Reshaping a minibinder against a DUF4258 domain

The surface this binder covers combines a histidine-bearing helix, a pair of arginines, and a sheet with a small hydrophobic patch beside an acidic loop. It belongs to a DUF4258 domain-containing protein from Bacteria candidate phyla. All structures and binding outcomes here come from computation, not measurement.

Target sequence: MKFRFTHHAEYRVFIERNISAEAIKETIRTPDTVTALPDGVIKCSKKLEAGMLTVVYCKDKNTYIIITAYFK

Starting binder, 90 residues: GEELSDEELEEIAEEVLEYAENVEAKNRLDFINKIRDFIDENVKLEEDKDRFADIFVEKLREKGITRYFFIAASYGDGDEELLDEYAKNQ

Here is the predicted structure of the unmutated complex.
């Protein structure tokens, strides 16, 4: 499972929101909820100790492209 | 930095759509990065980016376009309800 981040996702997710790559991978791998959005975009959420993490991504072959992630 | 009006953001949204229709990209990640870079050169203030995302989603809805939804998702982190509502109606 390969993960790639857009330029802006790295700054917003890791720096501004202090979300770990492991939390993102866990949420994608075993989500509590999944919503299909247009153009192959997926929104998934998982209840973690830190809160409800939401991850928005799309796929290109075997690569997961992380568009954004945030807690609610 | 210069603050943008709603009208200016709508004009930029049209330019983004035109750019997206014509840009050459190696793969989807490259495509996404190029479009976001184009937006960042035109919308520099962070508070304008959130307003841009809302305006862009409305423009996509008006035009019946689903192809560039990832753009709104990239900038509209706080407008989860609008994104979900748009997805349900498509």
């Amino acid at each position: 499972m390969k993960f790639r981040f857009t330029h802006h996702a790295e700054y917003r997710v890791f720096i501004e929101r202090n979300i770990s790559a492991e939390a993102i991978k866990e949420t994608i791998r075993t989500p509590d909820t999944v919503t299909a959005l247009p153009d192959g975009v997926i929104k998934c959420s998982k209840k973690l100790e830190a809160g409800m993490l939401t991850v928005v991504y799309c796929k290109d072959k075997n690569t997961y492209i992380i568009i954004t992630a945030y807690f609610k | 930095g210069e603050e943008l009006s709603d009208e200016e953001l709508e004009e930029i949204a049209e330019e983004v759509l035109e750019y997206a229709e014509n840009v050459e990209a190696k793969n989807r990640l490259d495509f996404i990065n190029k479009i976001r870079d184009f937006i960042d050169e035109n919308v520099k203030l962070e508070e304008d980016k959130d307003r841009f995302a809302d305006i862009f989603v409305e423009k996509l809805r008006e035009k019946g376009i689903t192809r560039y939804f990832f753009i709104a998702a990239s900038y509209g982190d706080g407008d989860e309800e609008l994104l979900d509502e748009y997805a349900k109606n498509q």

The binder's second helix lies along the target's Thr6, His7 and His8, while its fourth and fifth helices meet the target's Leu37 and Pro38. Each candidate is compared with the template, the best design so far. Substitutions always refer to the binder.

Leu29Asn with Lys49Arg is predicted to weaken binding. Leu29, in the second helix, packs against the target's Arg4, Thr6 and Ile65, whereas Lys49, in the third, has no stable partner. The candidate cannot be placed reliably on the target, so its contacts are unknown and neither substitution can be singled out.

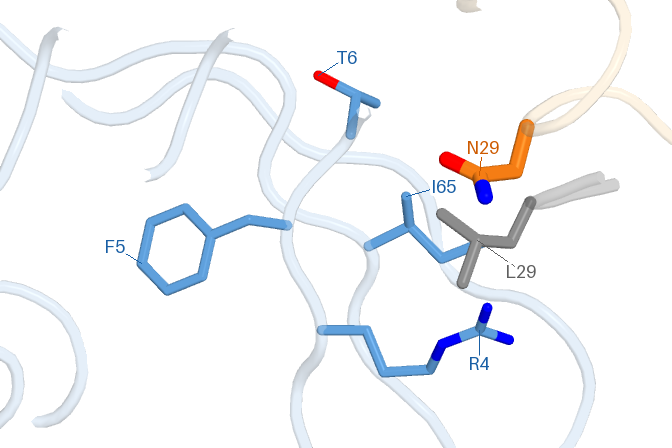
Leu29Asn beside target Arg4, Thr6 and Ile65, with the old side chain gray, the new one orange and target residues blue. These views use one predicted model apiece and draw its polar contacts as dashes; a bond that most other predictions lack is treated as absent in the text.

For the variant carrying Arg67Gln and Tyr68Asp, computed affinity falls far below the template's. Both original loop residues only graze the target's Asp39, and the new complex is too uncertain to interpret. Removing a positive charge and adding a negative one near an aspartate may be unfavorable, but the contacts do not settle this.

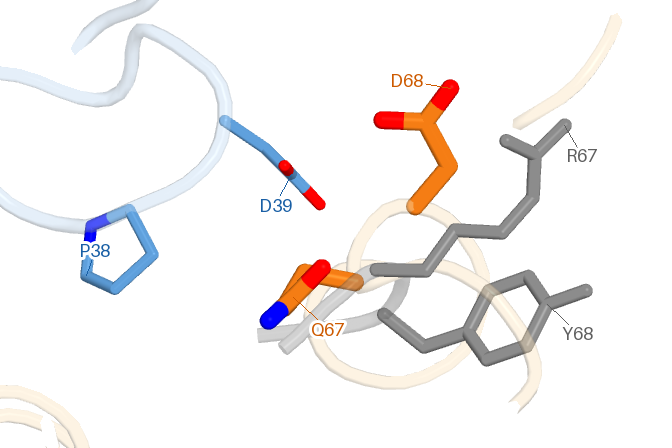
Arg67Gln and Tyr68Asp near target Pro38 and Asp39.

The predicted affinity conferred by Arg36Glu greatly exceeds that of the template. Arg36, in the second helix, hydrogen-bonds to the target's Thr6 and packs against His8. Glutamate does the same and also bonds to the His8 backbone. Elsewhere, the binder's Asp50 forms a salt bridge with the target's Arg12. An acid plausibly suits this site because it can accept a backbone hydrogen bond and complements the nearby positive charge. This candidate becomes the template.

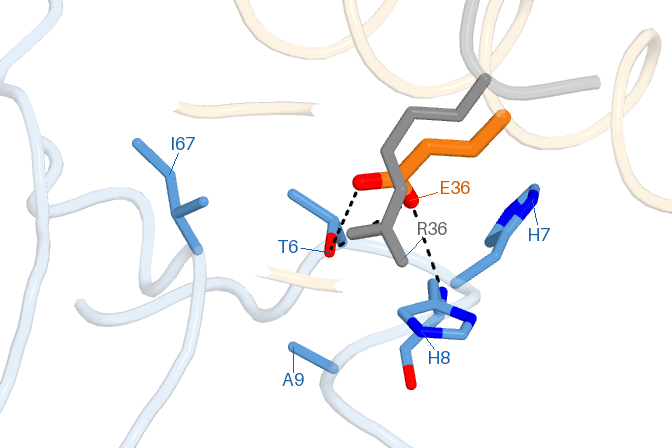
Arg36Glu among target Thr6, His7, His8 and Ala9.

If Glu36Arg and Tyr86Phe are made together, binding is expected to be much poorer. The restored arginine loses the bond to the His8 backbone and sits close to the target's Arg12, like charge against like. In the fifth helix, Tyr86 packs on the target's Leu37, Pro38 and Val41 and hydrogen-bonds to Asp39 and the Pro38 backbone. Phenylalanine, lacking the hydroxyl, keeps only the Pro38 packing. The reversal fits the previous result, though both substitutions may contribute.

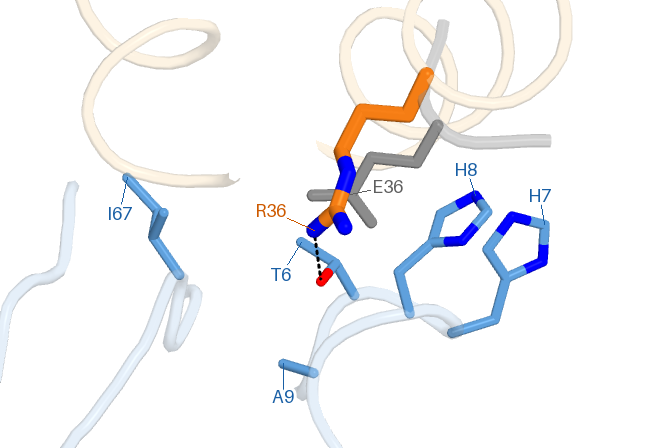
Glu36Arg beside target Thr6, His7 and His8.

The Glu36Tyr and Tyr75Trp variant, modelled with the target, appears a much weaker binder. Tyr36 rests against the target's Thr6 and His8 but loses glutamate's hydrogen bonds. Trp75, in the fourth helix, reproduces tyrosine's packing on His8 and its backbone bond to Arg12. Position 36 is therefore the likelier cause, although it is not tested alone.

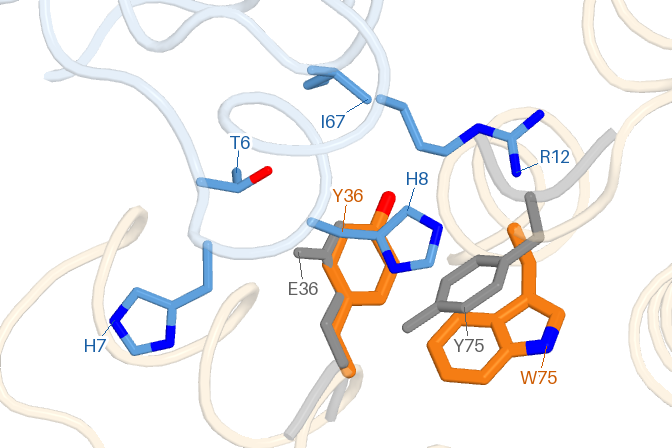
Glu36Tyr and Tyr75Trp with target Thr6, His8 and Arg12.

Asp50Lys with Ser74Ala is predicted to strengthen binding. Lys50, in the third helix, gives up the salt bridge to the target's Arg12 and finds no lasting replacement. Ala74, in the fourth, keeps serine's backbone bond to His8 but loses its packing on Ile67. Meanwhile the binder's Arg28 pairs with the target's Asp39, and Glu36 lets go of His8. These mixed changes do not explain the gain, though alanine may stabilize its helix. Both substitutions enter the template.

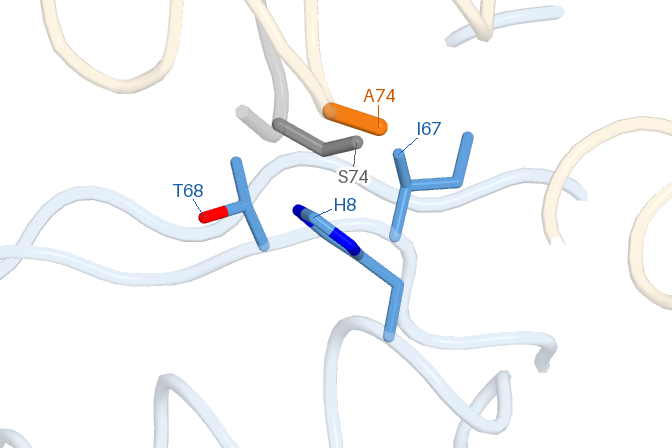
Ser74Ala near target His8, Ile67 and Thr68.

With Asn33Ser, computed affinity decreases relative to the template. Asn33, in the second helix, packs on the target's His7 and hydrogen-bonds to its backbone. Serine keeps the packing but loses the bond, probably because it is too short to reach.

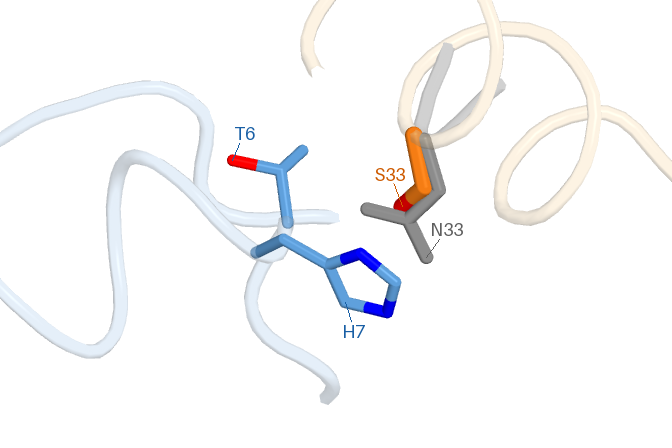
Asn33Ser beside target Thr6 and His7.

The predicted affinity conferred by Ala74Asn and Glu80Asp trails that of the template. Asn74 hydrogen-bonds to the target's His8 and Arg12, where alanine offers only its backbone to His8. In the fifth helix, Asp80 keeps the hydrogen bond to the target's Tyr70 but moves its salt bridge from Lys43 to Lys72. Added polar contacts need not help, since burying a polar group also strips away its water.

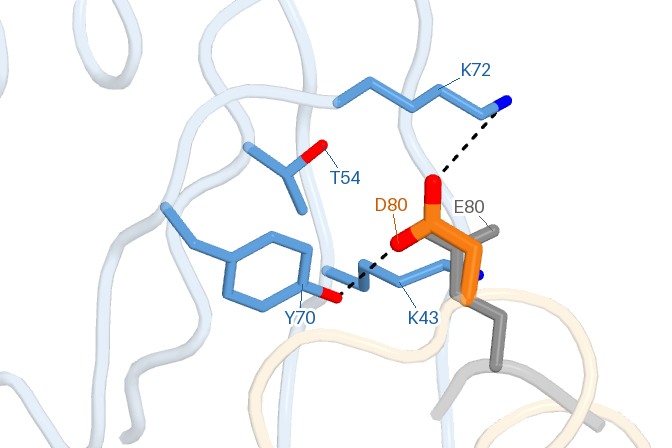
Glu80Asp among target Lys43, Tyr70 and Lys72.

If Phe69Pro and Ala74Ile are introduced, binding is expected to be poorer. Phe69, in the fourth helix, covers the target's Leu37, Pro38 and Val41, while proline loses Leu37 and touches Asp39 instead. Ile74 packs on Ile67, and its backbone bond shifts from His8 to Arg12. Either the lost aromatic ring or the added bulk at 74 could be responsible.

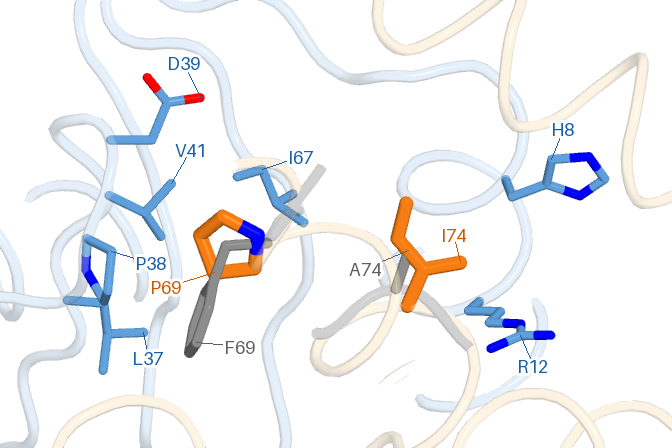
Phe69Pro and Ala74Ile with target His8, Arg12, Leu37, Pro38 and Val41.

The Phe70Met variant looks like a weaker binder in the model. Both side chains pack from the fourth helix onto the target's Ile67, although the binder's Ala73 now loses touch with Val56. The contacts explain little, but a rigid ring may seat this helix better than a flexible chain.

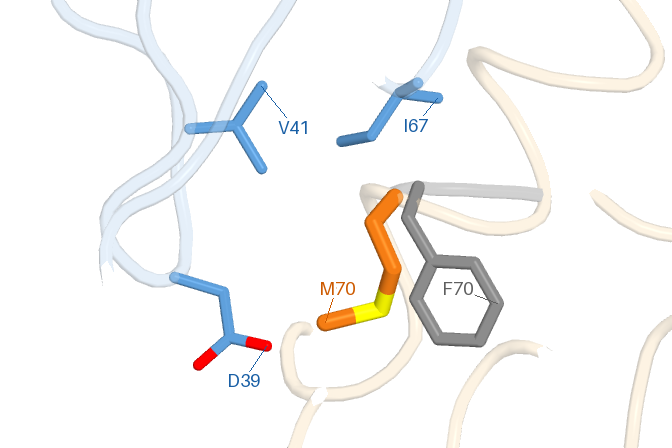
Phe70Met near target Val41 and Ile67.

Arg67Asn with Phe69Lys is predicted to weaken binding. Position 67 remains at the fringe of the target's Asp39. Lys69 only brushes Pro38, abandoning the patch that phenylalanine covers. Alongside the proline result, this suggests that 69 needs a large hydrophobic group, though neither candidate isolates it.

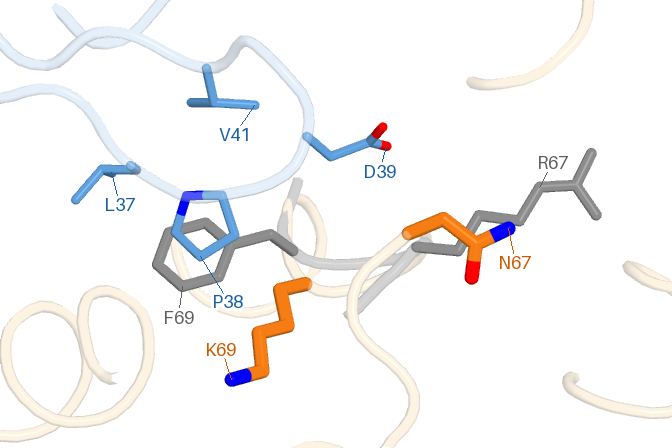
Phe69Lys and Arg67Asn beside target Leu37, Pro38, Asp39 and Val41.

For Leu29Asn alone, computed affinity is lower than the template's. Asparagine still meets the target's Ile65 but loses Arg4 and Thr6. Leucine probably fits because it can lie against the nonpolar parts of all these residues, and its loss may also have hurt the first candidate.

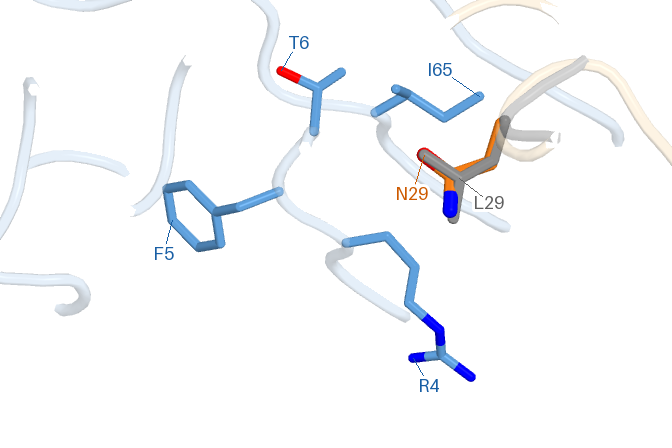
Leu29Asn among target Arg4, Thr6 and Ile65.

The predicted affinity conferred by Asp77Glu falls short of the template's. In the loop after the fourth helix, Asp77 forms salt bridges with the target's Arg12 and Arg17 and a hydrogen bond with Thr68. Glutamate keeps these and adds packing on Thr68 and Tyr70. Its contacts thus do not account for the loss, but a longer side chain may cost more to hold still.

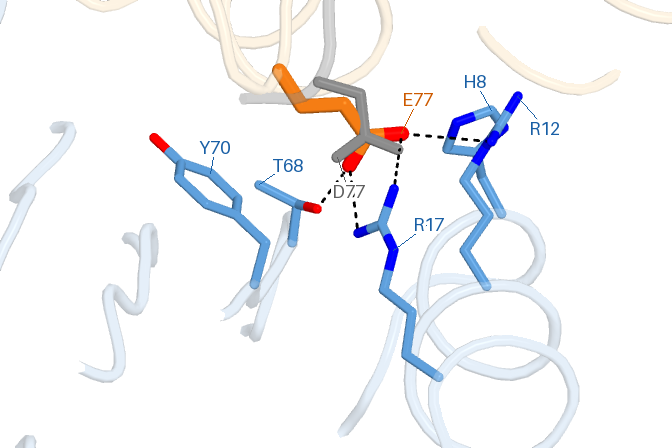
Asp77Glu with target Arg12, Arg17, Thr68 and Tyr70.

If Ala73Leu is made, binding is expected to suffer. Ala73, in the fourth helix, touches the target's Val56, and leucine extends to Leu37 and Val41 as well. However, the binder's Phe69 loses Val41, suggesting that the larger residue crowds a patch already occupied.

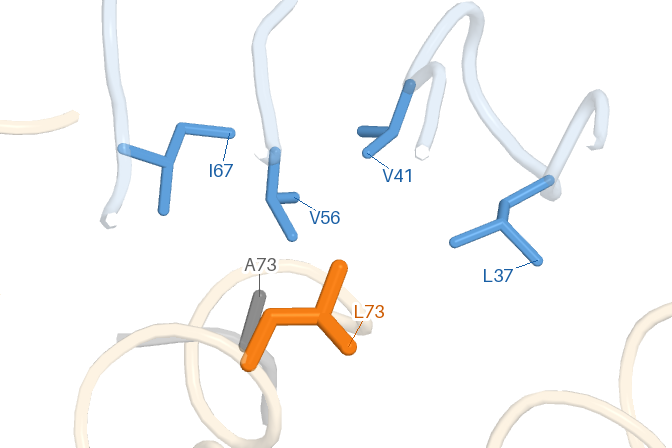
Ala73Leu against target Leu37, Val41 and Val56.

Modelled in complex, the Asp40His variant seems a weaker binder. Asp40, in the second helix, makes only glancing contact with the target's His8, and histidine makes no consistent contact. So small a change explains little, though negative charge may help here at a distance.

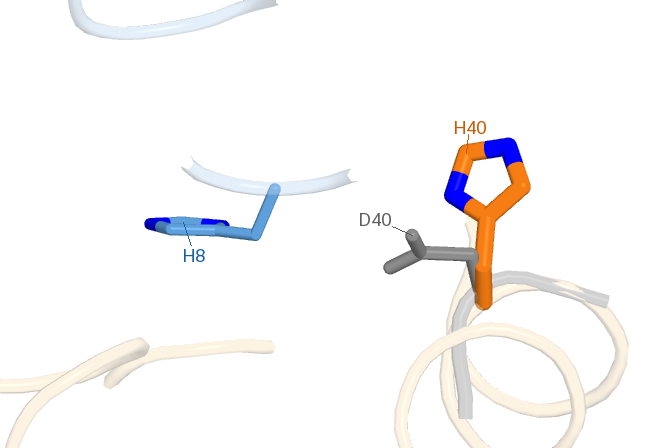
Asp40His near target His8.

Glu80Asp alone is predicted to strengthen binding. Glu80 pairs with the target's Lys43, packs on Lys43 and Lys72, and hydrogen-bonds to Tyr70. The shorter aspartate leaves the lysines and packs on Tyr70 while keeping that bond. The binder's Asp84 takes over Lys43 and Leu83 meets Leu37, so the fifth helix may sit more snugly. The result also points to Asn74 as the likely liability in the earlier pairing. This candidate becomes the template.

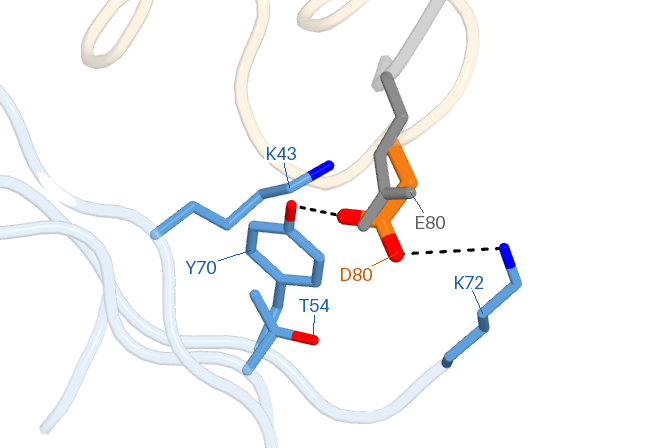
Glu80Asp beside target Lys43, Tyr70 and Lys72.

The best design overall carries Arg36Glu, Asp50Lys, Ser74Ala and Glu80Asp. Its interface is modelled with confidence, and its predicted binding is far better than that of the starting design.

Final sequence: GEELSDEELEEIAEEVLEYAENVEAKNRLDFINKIEDFIDENVKLEEDKKRFADIFVEKLREKGITRYFFIAAAYGDGDDELLDEYAKNQ

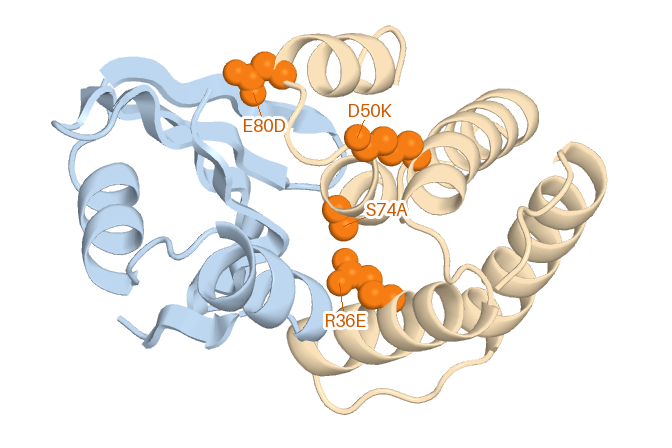
The final complex, with the target pale blue, the binder pale orange and the side chains that differ from the start as orange spheres.

Along the target's Thr6, His7 and His8, the predictions favor glutamate at binder position 36, asparagine at 33 and an acid retained at 40. Beside them, Leu29 supplies hydrophobic packing, while Arg28, never varied, pairs with the target's Asp39. Over the target's Leu37, Pro38, Val41, Val56 and Ile67, they favor phenylalanines at 69 and 70 with small alanines at 73 and 74, although the evidence at 69 and 74 comes from paired substitutions. Short acids suit the remaining edge, with the binder's Asp77 facing Arg12 and Arg17, and Asp80 facing Tyr70.

The predictions disfavor arginine at 36, and probably tyrosine too, along with polar replacements on hydrophobic patches and extra bulk at 73, 74 or 77. On this surface, a side chain of the appropriate length and charge tends to fare better than one that simply touches more of the target.